# Nanobody design against a putative pterin-4-alpha-carbinolamine dehydratase

The target was a putative pterin-4-alpha-carbinolamine dehydratase from Bacteroidota.

Target sequence: MKKLSEQEIESQLAKLDGWDYANGAIETSFEFKDFKETFSVMTRIAFECEAQGHHPDWSNVYNSLHIRLNTHDVGGLTEKDFKLAHSIEAIIESE

Starting nanobody: EVQLVESGGGLVQPGGSLRLSCAASGRILYINIMAWYRQAPGKGRELVAGINRDGSTIYADSVKGRFTISRDNAKNTLYLQMNSLRPEDTAVYYCAAVRSGSVDIYNIDLDTFRYWGQGTLVTVSS

Here is the predicted structure of the unmutated complex.
């Protein structure tokens, strides 16, 4: 599992709309219609996290979901972080 | 995906007023900055006004004191109140948006925005 360089991170971020890079992590926020929709989306994301073996640091208040991804074992970002980020975006888009 | 739909354009006499609206829709409703741009015939798009989620605003010098940008975060709707309209305000007005929370409202340009509406025509003539 390879820690990405700054150049590799920049390249990966160019393919990923709405995510910010800071402090060795990528993060974004979503707002949904209501709590039921938010929880439903989180449930779908949780199953995908289990399938990939990679899990976010995330928080939810009512219809708001904040997601932060990194790879603790390397103290930074790996391909796993970006793979999960793309899967999360795909889940939300597919609705 | 964020979709933007403008409304409120039309024909108005000099000195008149119009109120533009832009509704943002989609499942991803967190939007950091929303802005109005306009494009007059034969010219490029230019910034009219911008507003971030915290309520900070910017305005083009040509519209200060006449136009007011506002935003309803709960409805994800952007507004532009245009008063004291002049013939030079005639343009297609576009709504623009960017999700990224790291974008600084005081340092935006056309390349900042990933989402654009179809535009609404404002014509100011006697």
């Amino acid at each position: 599992m390879k820690k990405l360089s700054e150049q590799e991170i920049e390249s990966q971020l160019a393919k990923l709309d709405g995510w910010d890079y800071a402090n060795g992590a990528i993060e974004t926020s979503f707002e949904f219609k209501d709590f039921k929709e938010t929880f439903s989306v989180m449930t779908r994301i949780a199953f995908e996290c289990e399938a990939q073996g990679h899990h976010p640091d995330w928080s939810n208040v009512y219809n708001s979901l904040h997601i932060r991804l990194n790879t603790h074992d390397v103290g930074g970002l790996t391909e796993k972080d970006f793979k999960l980020a793309h899967s999360i975006e795909a889940i939300i888009e597919s609705e | 995906e964020v979709q933007l739909v403008e409304s409120g354009g039309g024909l108005v006499q000099p000195g008149g007023s119009l109120r533009l609206s832009c509704a943002a829709s989609g499942r991803i409703l967190y939007i950091n900055i929303m802005a109005w741009y306009r494009q007059a015939p034969g010219k490029g798009r230019e910034l009219v006004a911008g507003i971030n989620r915290d309520g900070s605003t910017i305005y083009a010098d040509s519209v200060k004191g006449r136009f007011t940008i506002s935003r309803d975060n709960a409805k994800n709707t952007l507004y532009l109140q245009m008063n004291s309209l002049r013939p030079e305000d005639t343009a297609v007005y576009y709504c623009a948006a960017v999700r990224s929370g790291s974008v600084d409202i005081y340092n935006i340009d056309l390349d900042t925005f990933r989402y654009w509406g179809q535009g609404t025509l404002v014509t100011v003539s006697s």

All structures and binding outcomes described here were predicted by computation, not measured.

## L29V, R53Y, S100P and G101P

The nanobody's L29 and R53 held target E31 through a backbone hydrogen bond and a salt bridge, while S100 and G101 hydrogen-bonded to target D20. The mutant was computed to be unfavorable against the starting design. It had no reliable binding pose, perhaps because both anchors were disturbed at once.

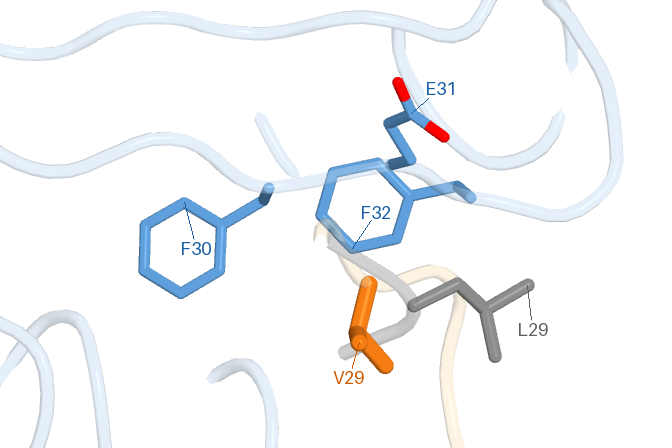
L29V overlaid on the earlier pose near target F30, E31 and F32, with the old side chain gray, the new orange and the target blue. Throughout, dashed lines are the polar contacts of just the one model drawn; the text follows the consensus of the predictions, so the two can differ.

## L29K and Y115W

L29 lay against target E31, and Y115 hydrogen-bonded to target D17. Replacing both was computed to be unfavorable, and the nanobody's placement became uncertain. Tryptophan lacks tyrosine's hydroxyl, which may have cost that bond.

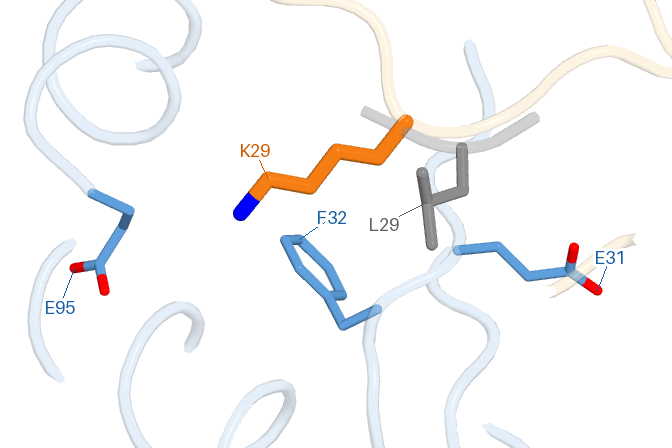
L29K near target E31, F32 and E95.

## S100Y and R114I

In CDR3, S100 hydrogen-bonded to target D20 and R114 formed a salt bridge with target D17. The computed effect was unfavorable. No dependable pose emerged, possibly because isoleucine cannot pair with an acid.

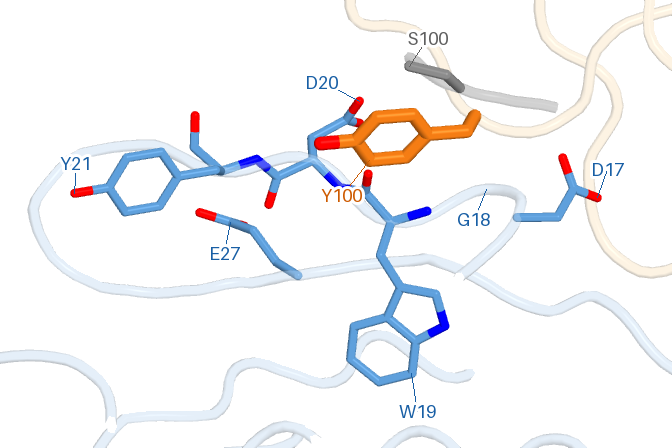
S100Y overlaid on the earlier pose near target G18, W19 and D20.

## L29R, R99T, R114K and Y115F

L29 contacted target E31. The other three converged on target D17, with R99 also bridging to target E89. This combination was computed to be unfavorable and gave no clear pose. Thinning the polar network around those acids was a plausible cause.

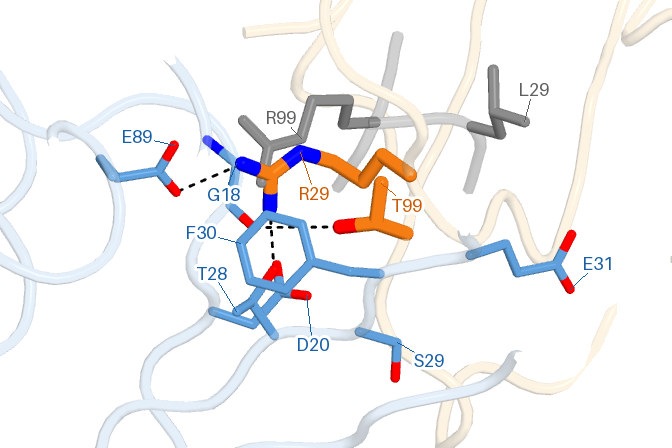
L29R and R99T with target G18, F30, E31 and E89.

## Y30N and R99Y

Y30 covered the target strand from S29 to E31, and R99 paired with target D17 and E89. The mutations were computed to be unfavorable. Contacts could not be assigned, but losing an aromatic cover and a charge may have weakened both patches.

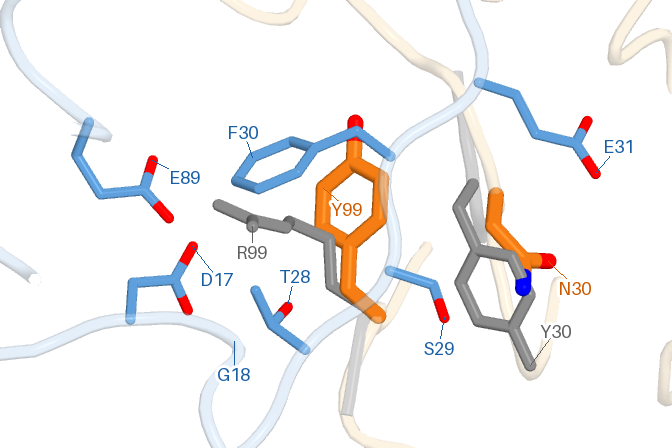
Y30N and R99Y overlaid on the earlier pose near target D17, F30 and E89.

## R53E and Y115F

R53 in CDR2 paired with target E31, and Y115 bonded to target D17. The result was computed to be unfavorable, with no settled pose. Glutamate probably replaced an attraction with a repulsion, and phenylalanine had no hydroxyl to offer.

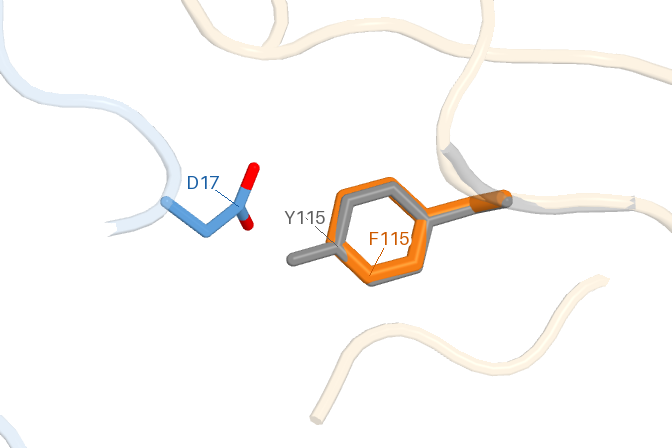
Y115F overlaid on the earlier pose near target D17.

## L29Y and S100Q

L29 in CDR1 shared a backbone hydrogen bond with target E31, and S100 bonded to target D20. This mutant was computed to be favorable and became the best design so far, carrying both mutations forward.

Y29 rested against target F30 and I92 and hydrogen-bonded to target E93. Q100 lay over target G18 and D20, although nanobody S102 lost its packing on the latter. The longer side chains may have helped by covering more surface, but their contributions were not separated.

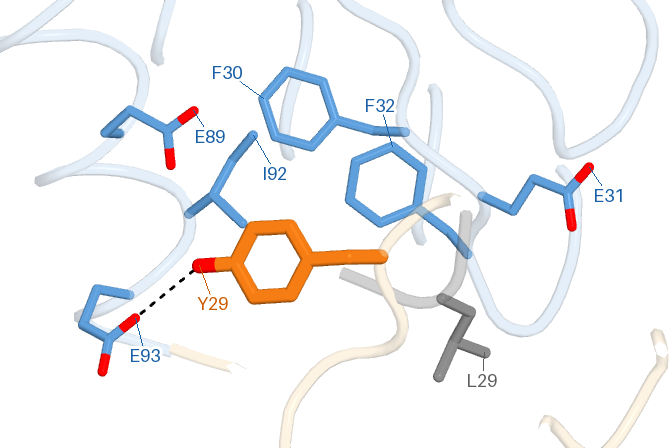
L29Y among target F30, I92 and E93.

## R27G, Y30W, R99W and S102M

R27 and R99 formed salt bridges with target E37 and E89. Y30 touched target S29 and E31, and S102 bonded to target D20. Against the new best design, the change was computed to be strongly unfavorable. No reliable pose remained, plausibly because two arginines facing an acidic surface were gone.

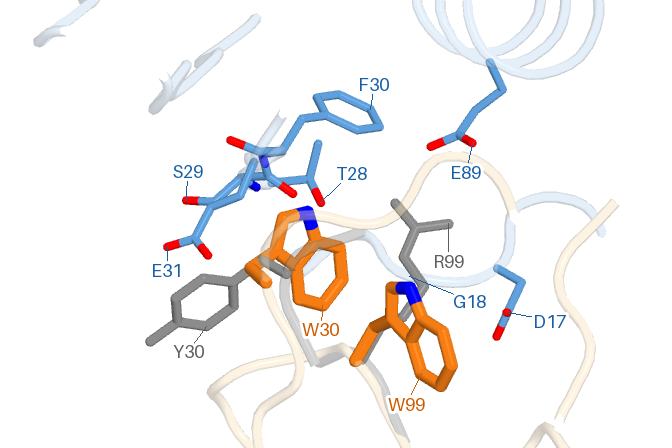
Y30W and R99W overlaid on the earlier pose near target S29, E31 and E89.

## R53K and S102M

R53 paired with target E31, while S102 bonded to target D20 through both backbone and side chain. The pair was computed to be strongly unfavorable and left the placement unresolved. Since lysine kept the charge, the contacts did not readily explain so large a loss.

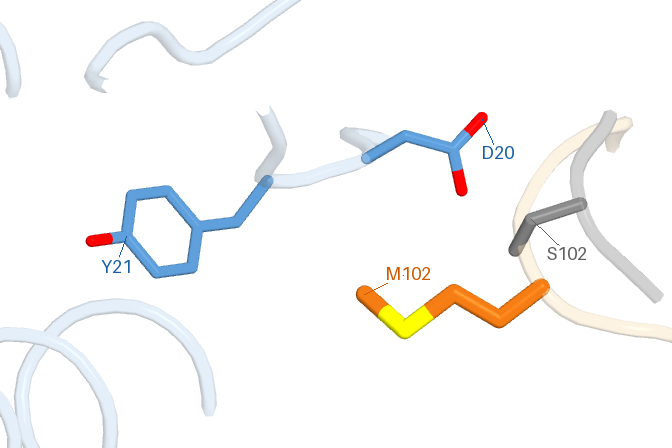
S102M overlaid on the earlier pose near target D20 and Y21.

## Y29I, Q100S, D111S and R114K

Y29 touched target F30, I92 and E93, Q100 covered target G18 and D20, and R114 paired with target D17. D111 had no steady partner. The mutant was computed to be unfavorable.

S100 regained its bond to target D20, but I29 only grazed the target, K114 scarcely reached target D17, and S111 stayed unengaged. Reduced reach at positions 29 and 114 was a likely cause.

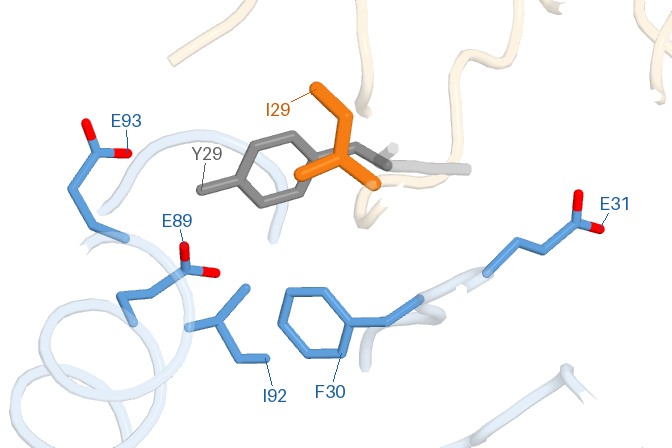
Y29I near target F30, E31 and I92.

## G101P and S102M

Both G101 and S102 hydrogen-bonded to target D20. Their replacement was computed to be roughly neutral and was not adopted.

P101 settled against target T28 and S29. M102 kept the backbone bond and packed against target D20 and E27, and Q100 reached target W19. The added packing may have been offset by lost hydrogen bonds and the loss of R27's salt bridge to target E37.

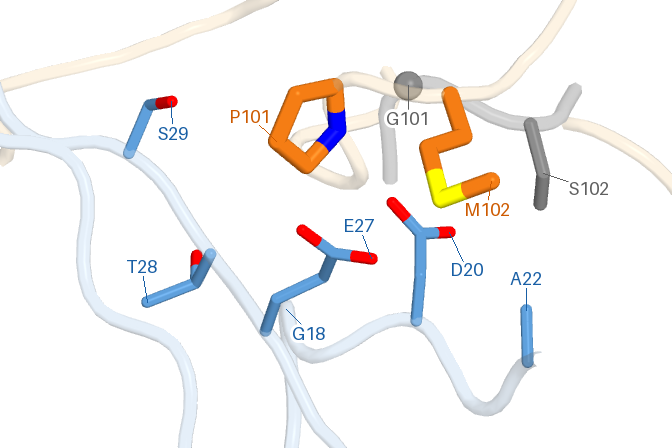
G101P and S102M with target D20, E27, T28 and S29.

## Y29H, R53H, S102G and R114L

Y29 sat against target F30 and I92, while R53, S102 and R114 engaged target E31, D20 and D17, respectively. Together the mutations were computed to be strongly unfavorable. Removing two salt bridges could explain why no convincing pose formed.

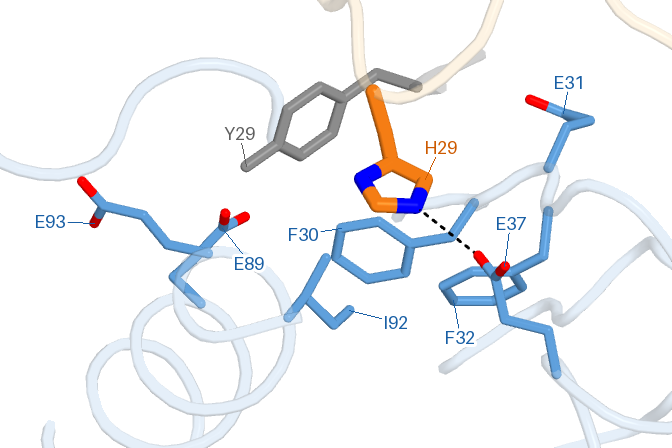
Y29H near target F30, I92 and E93.

## Y29V, N52D, Q100P and R114H

Y29 contacted target F30, I92 and E93, Q100 and R114 lined the target's D17–D20 stretch, and N52 made no lasting contact. The computed outcome was strongly unfavorable, with the pose uncertain. Adding an acid while removing an arginine probably suited this negative surface poorly.

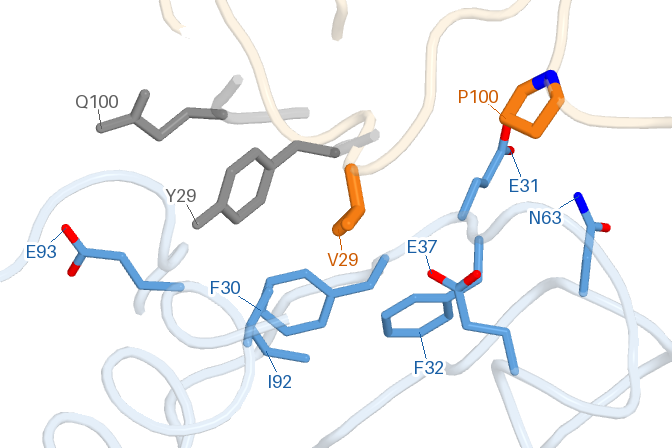
Y29V and Q100P, shown with target F30, E31 and I92.

## R53K, R99N, G101R and S102K

R53 and R99 paired with target E31 and E89, and G101 and S102 bonded to target D20. This set was computed to be strongly unfavorable. It found no dependable pose despite its extra positive charge, suggesting that the placement of charges mattered more than their sum.

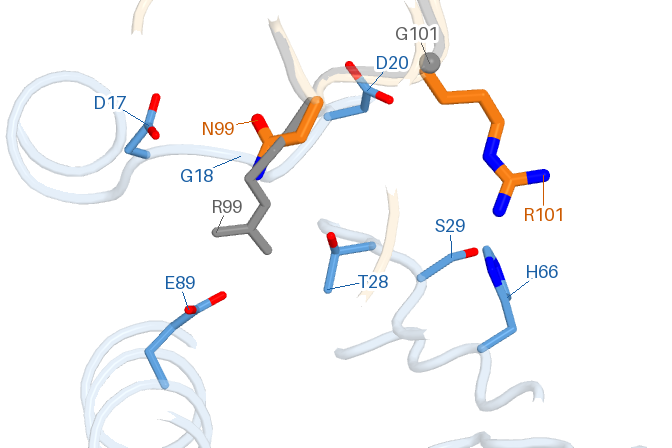
R99N and G101R overlaid on the earlier pose near target D17, D20 and E89.

## R27G, Y29W, R99S and R114Y

The three arginines formed salt bridges with target E37, E89 and D17, and Y29 leaned on target F30 and I92. Changing all four was computed to be strongly unfavorable. The nanobody could not be placed reliably, most likely for want of those charge pairs.

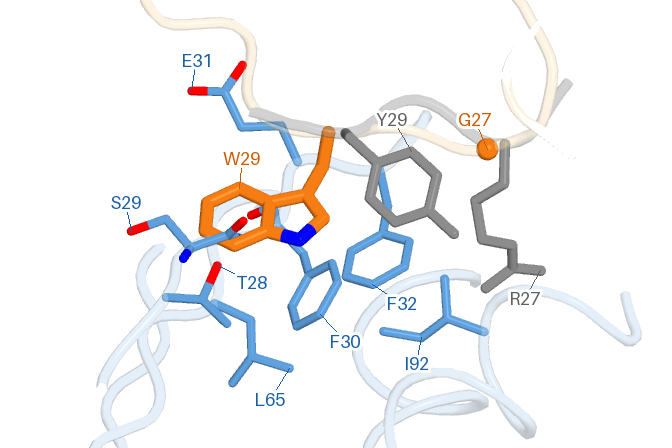
R27G and Y29W overlaid on the earlier pose near target F30, E31 and I92.

## R53K and G101P

R53 paired with target E31, and the G101 backbone bonded to target D20. The mutant was computed to be unfavorable.

K53 kept the salt bridge, but P101, which has no amide hydrogen to donate, only brushed target G18 and D20. R27 traded its bridge to target E37 for a bond to the backbone of target E93. Proline had packed more fully beside M102, so its fit may have depended on that neighbor.

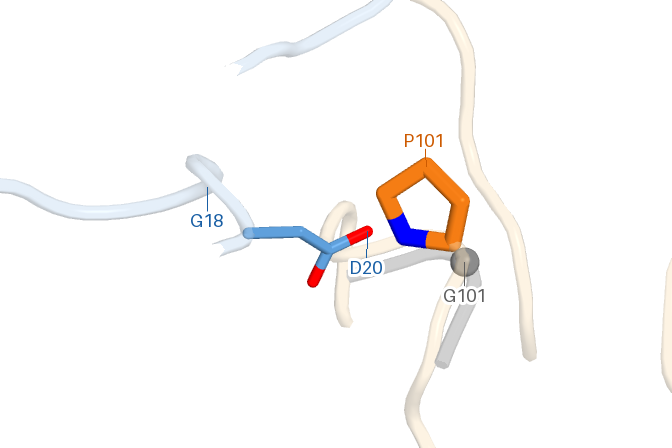
G101P near target G18 and D20.

## I28G, Y29L, G101P and S102M

I28 lay against target E31, Y29 contacted target F30, I92 and E93, and G101 and S102 bonded to target D20. This mutant was computed to be strongly favorable, and all four mutations were carried forward in the best design so far.

G28 and the restored L29 both formed backbone-to-backbone hydrogen bonds with target E31. P101 rested on target T28 and S29, M102 spread across target D20, A22 and E27, and Q100 gained target W19. R27 again exchanged target E37 for the backbone of target E93.

The CDR3 pair had been neutral alone, so the gain appeared to need the CDR1 changes, either for themselves or in concert with it. Glycine's flexibility may have let that loop pair with the target strand, though I28G was never tested separately.

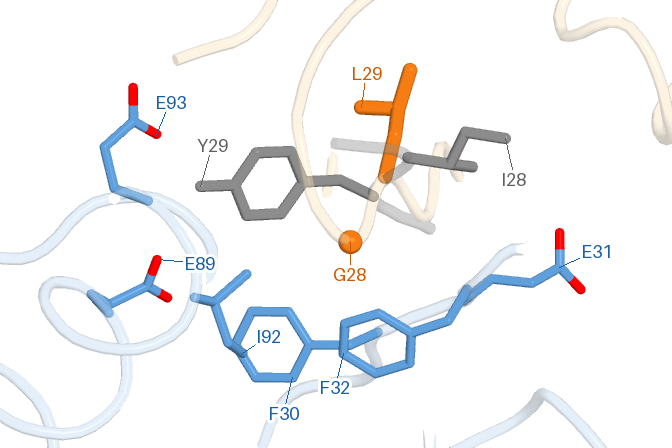
I28G and Y29L with target F30, E31 and I92.

## L29K, R99H, Q100W and R114Y

L29 bonded to the backbone of target E31, Q100 covered target G18 to D20, and R99 and R114 paired with target E89 and D17. Relative to the new best design, the mutant was computed to be strongly unfavorable. No clear pose survived, and the lost arginines were again plausible culprits.

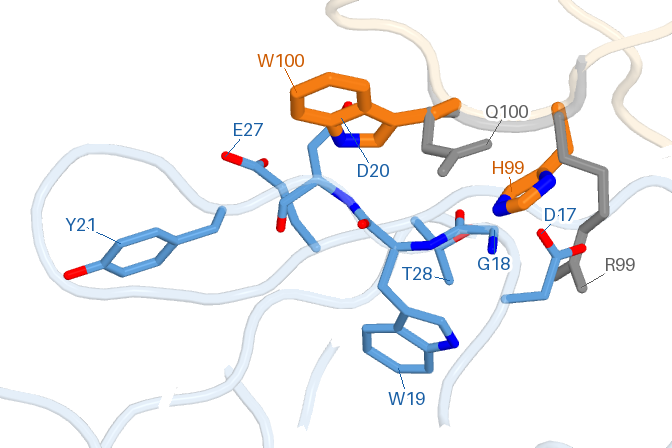
R99H and Q100W overlaid on the earlier pose near target D17, W19 and D20.

## G28V, Q100S, P101I and M102S

G28 bonded to target E31, while Q100, P101 and M102 covered a patch including target W19, D20, A22 and T28. These mutations were computed to be strongly unfavorable and yielded no trustworthy pose. Valine may have hindered the backbone pairing, and the serines were probably too small to preserve the packing.

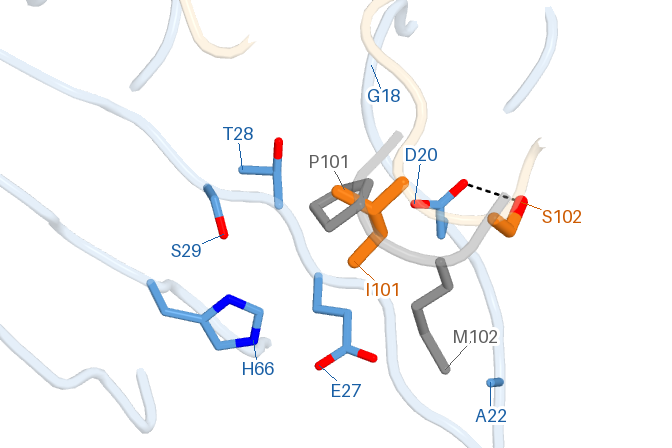
P101I and M102S with target D20, A22, E27 and T28.

## The design with I28G, S100Q, G101P and S102M

The best design overall differed from the start by these four mutations. It was computed to be strongly favorable by comparison, with a confidently predicted interface.

Final sequence: EVQLVESGGGLVQPGGSLRLSCAASGRGLYINIMAWYRQAPGKGRELVAGINRDGSTIYADSVKGRFTISRDNAKNTLYLQMNSLRPEDTAVYYCAAVRQPMVDIYNIDLDTFRYWGQGTLVTVSS

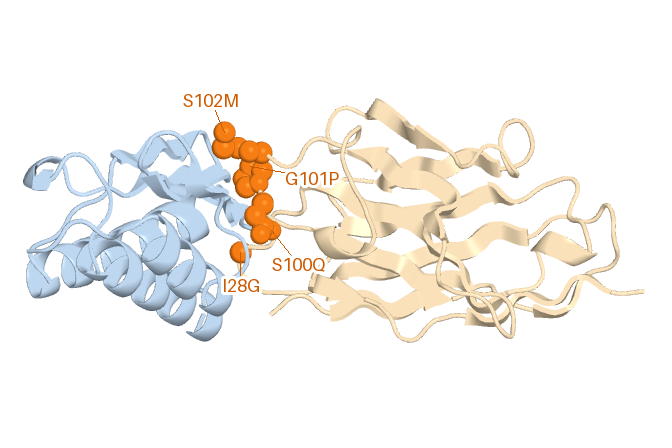
The final complex, with the target pale blue, the nanobody pale orange and the changed side chains as orange spheres.

## What the target wants from a binder

The predictions favor well-placed positive charges on this acidic site: nanobody R53 against target E31, R99 against target E89, and R114, supported by Y115's hydrogen bond, against target D17. In CDR1 they favor G28 and L29 pairing with the backbone of target E31, flanked by aromatic Y30 on target S29 and F30 and the long R27 along target I92, E93 and E95. Alongside that arrangement, they favor Q100, rigid P101 and flexible, nonpolar M102 packing around target D20 and T28.

The predictions argue against stripping the arginines, adding acids near the interface or relying on lysine as a substitute. Every mutant that altered nanobody position 53, 99 or 114 was computed to be unfavorable, although each carried other mutations too. They also favor testing CDR1 and CDR3 changes together, since a pair that was neutral alone became part of the best design.